Side-chain replacements in a minibinder against a Eubacteriales acyl dehydratase

The target is an acyl dehydratase from Eubacteriales.

Target sequence: MKHLWDYQVNDSLPSREWWPTDLQLRQYAEASGDFNPIHLDEAFARKAGFDGIIAHGMLTMAQLGAMLTDWISEEGTLKSFEVRFKNMVRVGERIVFSGYIKDALSDAVKCDLIVTKANGEEVLTGSAEVSFKTKDSFRGNNINA

Starting binder sequence: MDTSITFNAKEYIRYFVAFAALVAARGLNTDEALEELARRFPGAEEFRRELLERFRRASDDYF

Here is the predicted structure of the unmutated complex.
Amino acid sequence: MKHLWDYQVNDSLPSREWWPTDLQLRQYAEASGDFNPIHLDEAFARKAGFDGIIAHGMLTMAQLGAMLTDWISEEGTLKSFEVRFKNMVRVGERIVFSGYIKDALSDAVKCDLIVTKANGEEVLTGSAEVSFKTKDSFRGNNINA
Amino acid sequence: MDTSITFNAKEYIRYFVAFAALVAARGLNTDEALEELARRFPGAEEFRRELLERFRRASDDYF
């Protein structure tokens, strides 16, 4: 098991894969209130110039957020999160969420994040800062609560 | 053309990201997600309106 504080500069974060579905987009539209037909109506999306229905950008960002929260677990706190939107994602595409340690500080790490299509095209880029919750386990001593 | 989203309030950011993940990855509606969020992070309850309002506004800001 690898703890947050064991990650070193250039180490990769655990990756995540996602295939957007029509059902996910419809559910997200209901939750967010974003019913733009480029996310729901294939004929409309194609007329608008896309190669089919595209996922909400915020849905893709939220999947990246889920990768972070799963990785951080109970060991840390997300202190900052920034995302840049590069390209749209179509329903049915395989989307890969990944990242690496940019800086390793004594009680925190900074990460660069990337979301790509199977062919390597960038969908999102981002960064995050994660602080560690406990420092007592780092000293090699167990201190009972 | 790049569009970037930055979340500056540290305590708020962890709640917002967790909330969005519950909706997106767990398929919860907003009521379900807010209930689960409050269960895991009791301090998030005071941000309930802001989380929902920001979540909906962010969708309007990007396709």

All complexes described here are computed models, and all binding outcomes are predictions rather than measurements.

F55H/Y62W weakens predicted binding relative to the starting design, which remains the parent sequence (the best design so far). In the parent, binder F55 lies against target Y28 and S32, and binder Y62 against target F85. The variant cannot be placed reliably, leaving the role of each replacement unclear.

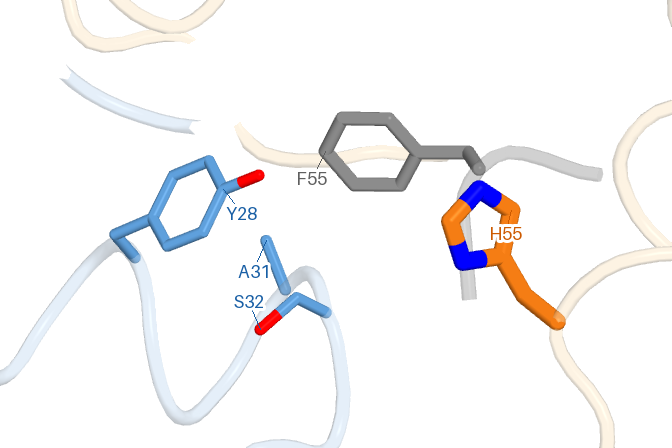
F55H overlaid on the parent's pose near target Y28, A31 and S32, with the old side chain gray, the new one orange and target residues blue. Throughout, dashed lines are the polar contacts of just the one model drawn; the description keeps to bonds found in a majority of the models.

Under I5A/F7Y, the computed affinity moves downward. In the parent's strand, I5 pairs its backbone with target V83 and touches target F85, while F7 meets target F81. The variant has no dependable pose, but shortening one side chain and adding a hydroxyl to the other may spoil this nonpolar packing.

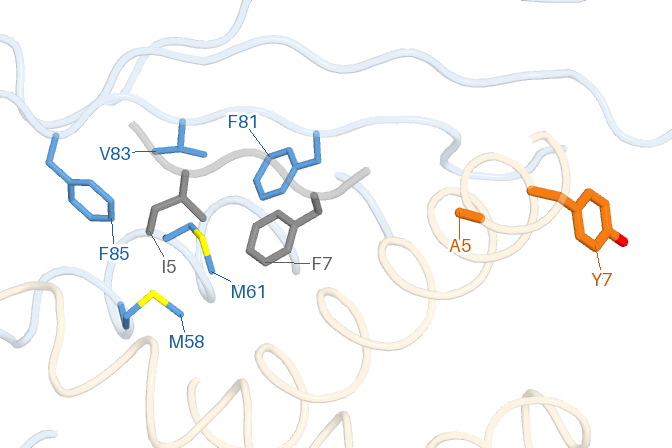
I5A/F7Y overlaid on the parent's pose, near target F81, V83 and F85.

D2N/A24V makes predicted binding weaker. Binder D2 only grazes target F85, whereas binder A24 sits against target A62 and makes a backbone hydrogen bond to target Q63. A branched valine may crowd this site, although the new contacts are uncertain.

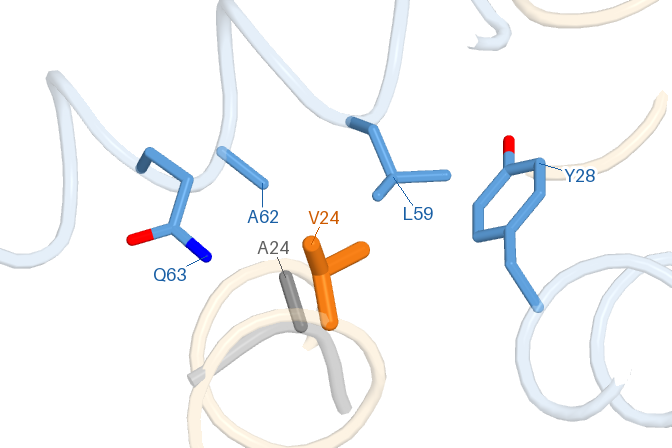
A24V with target Y28, L59, A62 and Q63.

For I5L/K10E/A21K, the predicted outcome is a loss of affinity. Binder I5 and A21 originally contact target F85 and A66, respectively, and binder K10 skims target L78 and K79. Without a reliable complex, the altered strand side chain cannot be separated from the two changes in charge.

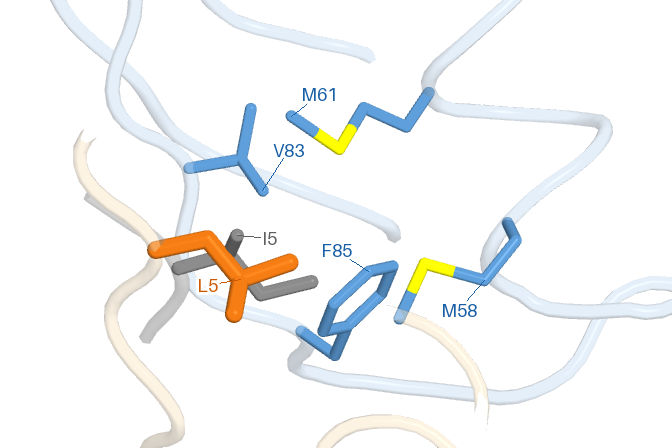
I5L with target M58, M61, V83 and F85.

Applied to the parent sequence, S4R/L28Y is predicted to disfavor binding. Binder S4 hardly reaches target V83 and R84, and binder L28 has no lasting partner. These sparse contacts do not explain the loss, and the variant's placement is unresolved.

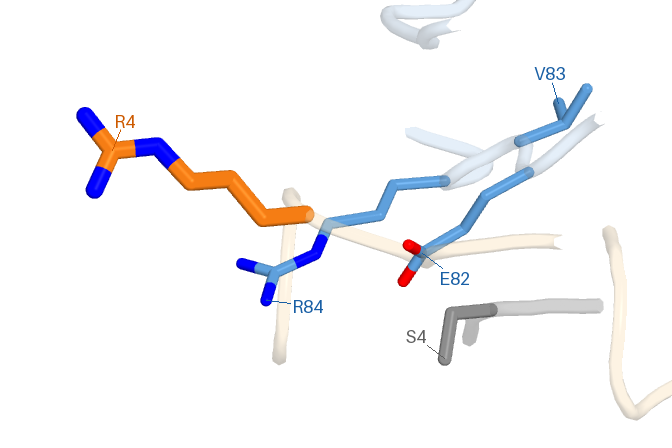
S4R overlaid on the parent's pose, near target E82, V83 and R84.

K10Y/G27Q/F63L weakens modeled binding and yields no trustworthy pose. Binder K10 and G27 are peripheral, but the terminal F63 rests on target M88 and shares a backbone hydrogen bond with target G57. Leucine may fit there less well, though its effect is not isolated.

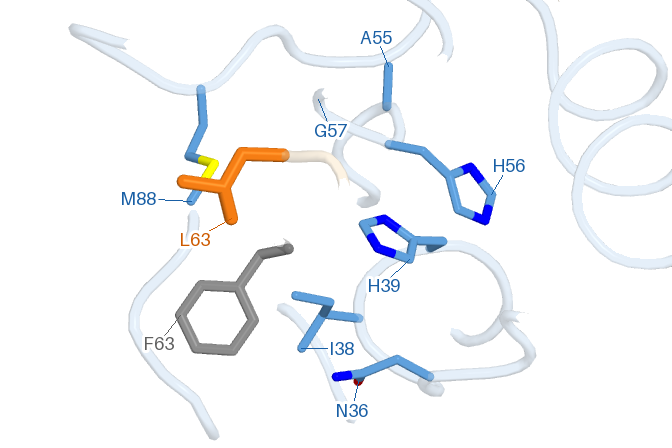
F63L overlaid on the parent's pose, near target I38, H39, G57 and M88.

Under T3V/F63P, the predicted affinity moves sharply upward. Binder T3 only brushes the target strand, whereas V3 forms a backbone hydrogen bond with target F85, consistent with valine's preference for strands. Binder P63 keeps the contacts with target G57 and M88, and its ring may stiffen the terminus. Either could drive the gain, and both enter the parent sequence.

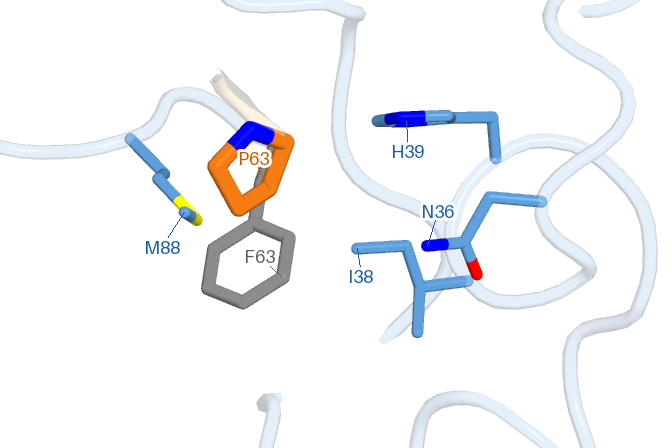
F63P with target N36, I38, H39 and M88.

K10P/V23L makes computed binding much weaker. In the parent's first helix, K10 has no persistent contact and V23 lies against target Y28. The longer leucine may fit poorly beside that ring, but the variant's pose is too uncertain to show this.

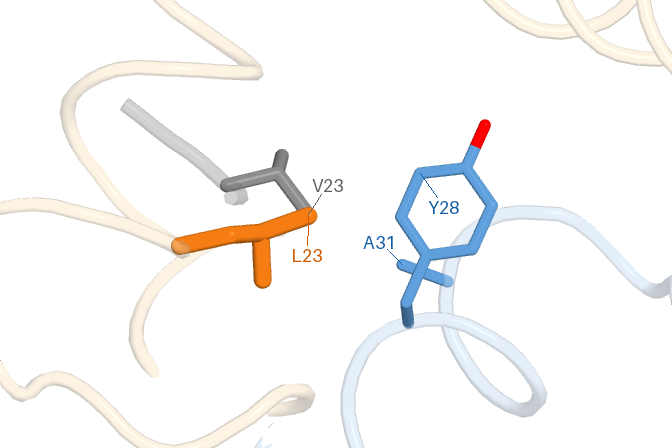
V23L with target Y28 and A31.

For V3A/F55W/S59V, the prediction is a large loss of affinity, with no well-defined complex. In the parent, V3 pairs with target F85, F55 covers target Y28, A31 and S32, and S59 adjoins target D34. A poorer strand former, a bulkier ring and a nonpolar group beside a carboxylate could each contribute.

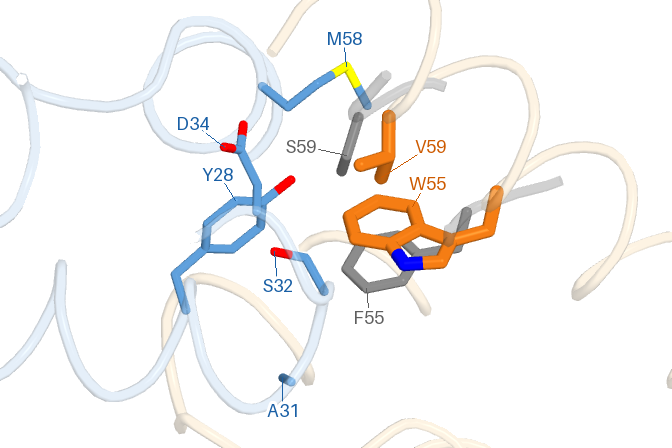
F55W/S59V with target Y28, A31, S32 and D34.

Applied to the parent sequence, K10P/A25F/Y62W favors predicted binding, and all three replacements are kept. Binder P10 now meets target T77 and K79. Where A25 made only glancing contact, F25 reaches target W18, Q24 and Q63. Binder W62 retains target F85 and M88 and exchanges target G57 for K86 and N87. Elsewhere, binder I5 gains target M58 and M61, while binder V17 loses target L78 and F81. The larger rings plausibly bury more surface, and K10P, earlier part of a losing variant, appears tolerable here.

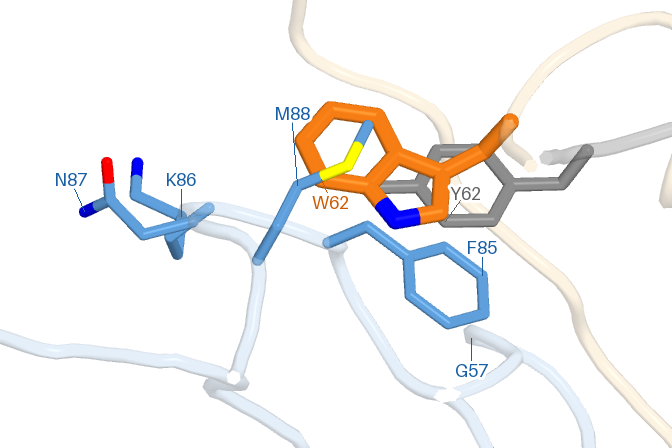
Y62W with target G57, F85, K86, N87 and M88.

D2L/F16V/S59H greatly weakens predicted binding. The parent has a salt bridge from D2 to target K86, a hydrogen bond from S59 to target D34, and F16 nestled against target M58, M61 and A62. No reliable pose emerges, but leucine cannot form the salt bridge, valine offers less packing surface, and histidine may be too large to stand in for serine.

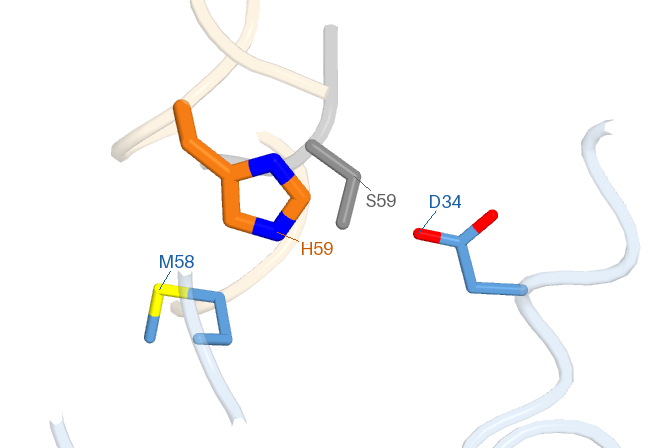
S59H with target D34 and M58.

Under I5R/G27Y/L52V, the expected affinity moves far downward, and the binder's position becomes uncertain. Binder G27 and L52 make only marginal contact in the parent, whereas I5 lies among target M58, M61 and F85. A charge in this hydrophobic patch is a likely, though unproven, cause.

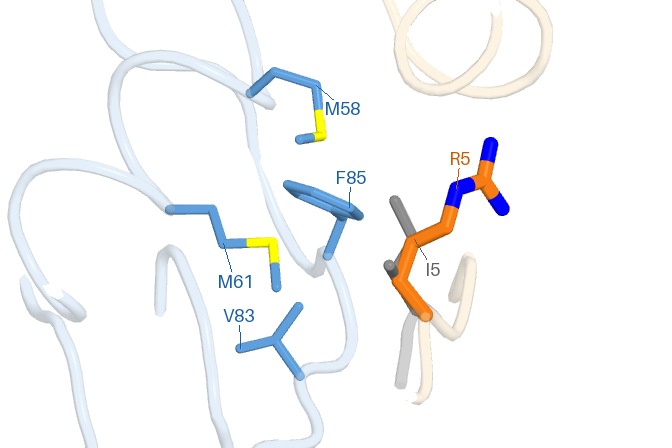
I5R with target M58, M61, V83 and F85.

M1R/F7H/F16I makes modeled binding much weaker. Binder M1 has no stable partner, but F7 and F16 both touch target M61, and F7 pairs its backbone with target F81. The new contacts are unresolved, but losing both phenyl rings probably removes good partners for the target's flexible methionine side chains.

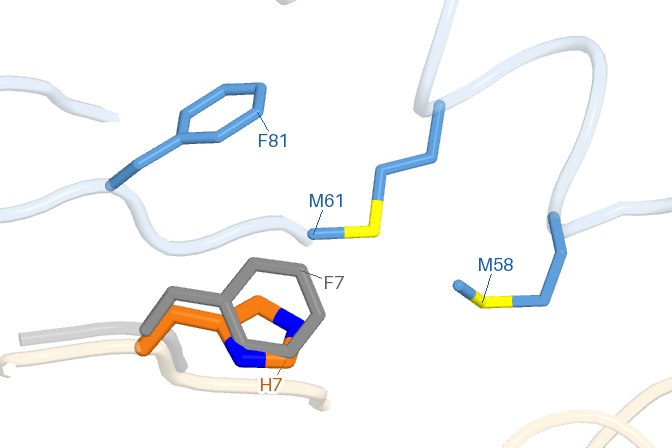
F7H with target M58, M61 and F81.

For V17I/F19R, the predicted outcome is a large loss of affinity. Binder I17 keeps valine's contacts with target G65 and A66. Binder R19 hydrogen-bonds to the backbone of target A31 in place of phenylalanine's packing, and binder F55 loses target S32. The new bond may not repay the cost of partly burying a charge, and isoleucine could also crowd the target helix.

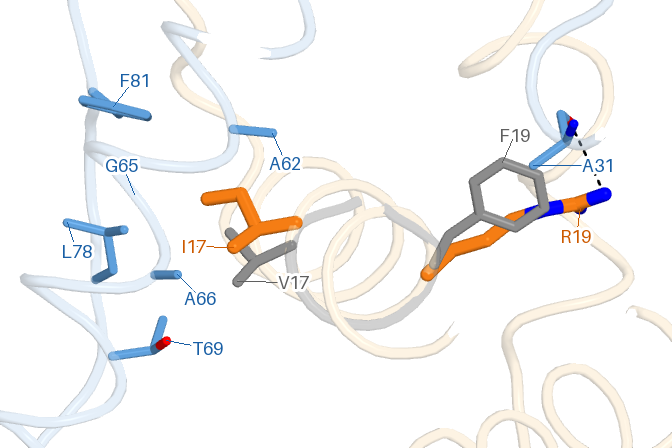
V17I/F19R with target A31, G65, A66 and T69.

Applied to the parent sequence, V3L/A21K/F55T is predicted to favor binding, and the variant becomes the new parent. Binder L3 preserves both pairing and packing with target F85. Unlike A21, which had no consistent contact in the preceding parent, K21 lies along target A66 and forms a salt bridge with target D70. Binder T55 meets target D34, giving up phenylalanine's contacts with target Y28, S32 and M58, while binder F19 gains target Y28. The salt bridge may help, but A21K also appeared in an earlier losing variant, so it does not guarantee a gain.

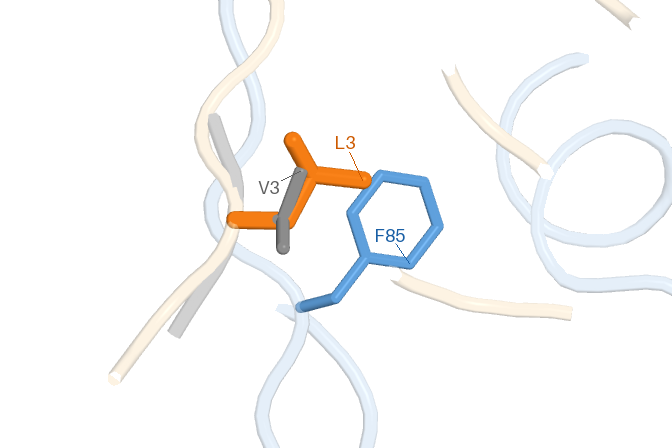
V3L with target F85.

L3V/S4T/I5M weakens computed binding. Binder V3 and M5 keep their predecessors' partners, and T4 adds contact with target E82. Other contacts form too, but binder P10, F16 and F19 lose target T77, M61 and Y28, respectively. The altered strand may therefore disturb the seating of the first helix.

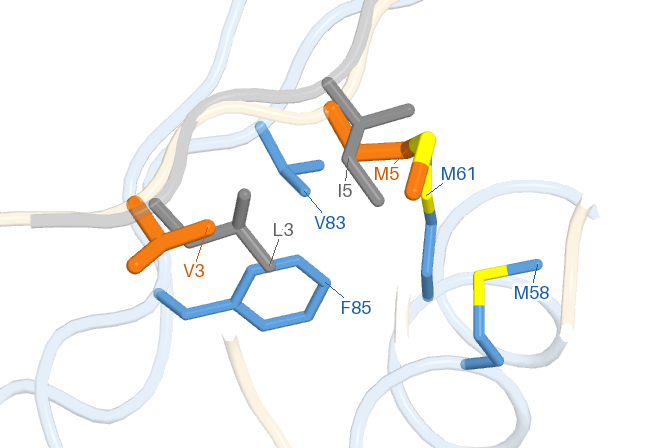
L3V/I5M with target M58, M61, V83 and F85.

Under V17A/A24L, the predicted affinity moves steeply downward. Binder A17 retains target G65 and T69 but loses A66. Binder L24 extends beyond target L59 to W18, Q24 and Q63, while binder F25 loses target W18. Leucine may compete with its neighbor as alanine leaves a gap, so added contacts need not mean a better fit.

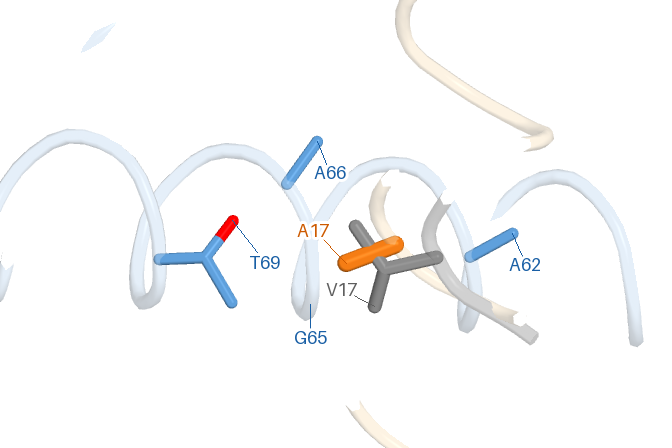
V17A with target A62, G65, A66 and T69.

The best design overall carries T3L/K10P/A21K/A25F/F55T/Y62W/F63P and is predicted to bind far better than the starting design.

Final binder sequence: MDLSITFNAPEYIRYFVAFAKLVAFRGLNTDEALEELARRFPGAEEFRRELLERTRRASDDWP

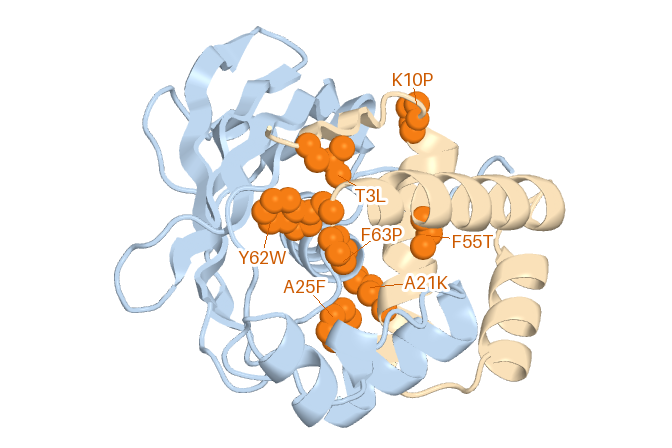
The final complex, with the target pale blue, the binder pale orange and side chains that differ from the start as orange spheres.

Because every variant combines replacements, preferences at single positions are inferences. The predictions favor a binder strand whose hydrophobic L3, I5 and F7 pair through their backbones with target F85, V83 and F81. Binder I5, F7 and F16 together cover the patch around target M58 and M61. Along the first helix, the favored design places valine at 17 against target G65 and A66, nonpolar F19 and V23 against target Y28 and A31, lysine at 21 near target D70, and an aromatic ring at 25 beside target W18. Toward its C terminus, small polar T55 and S59 face target D34, a large W62 spans target F85 to M88, and P63 bonds through its backbone to target H39 and G57. The predictions argue against charge at binder positions 5 and 19, loss of phenylalanine at 7 or 16, resizing of valine at 17, and added bulk at 23, 24 or 59.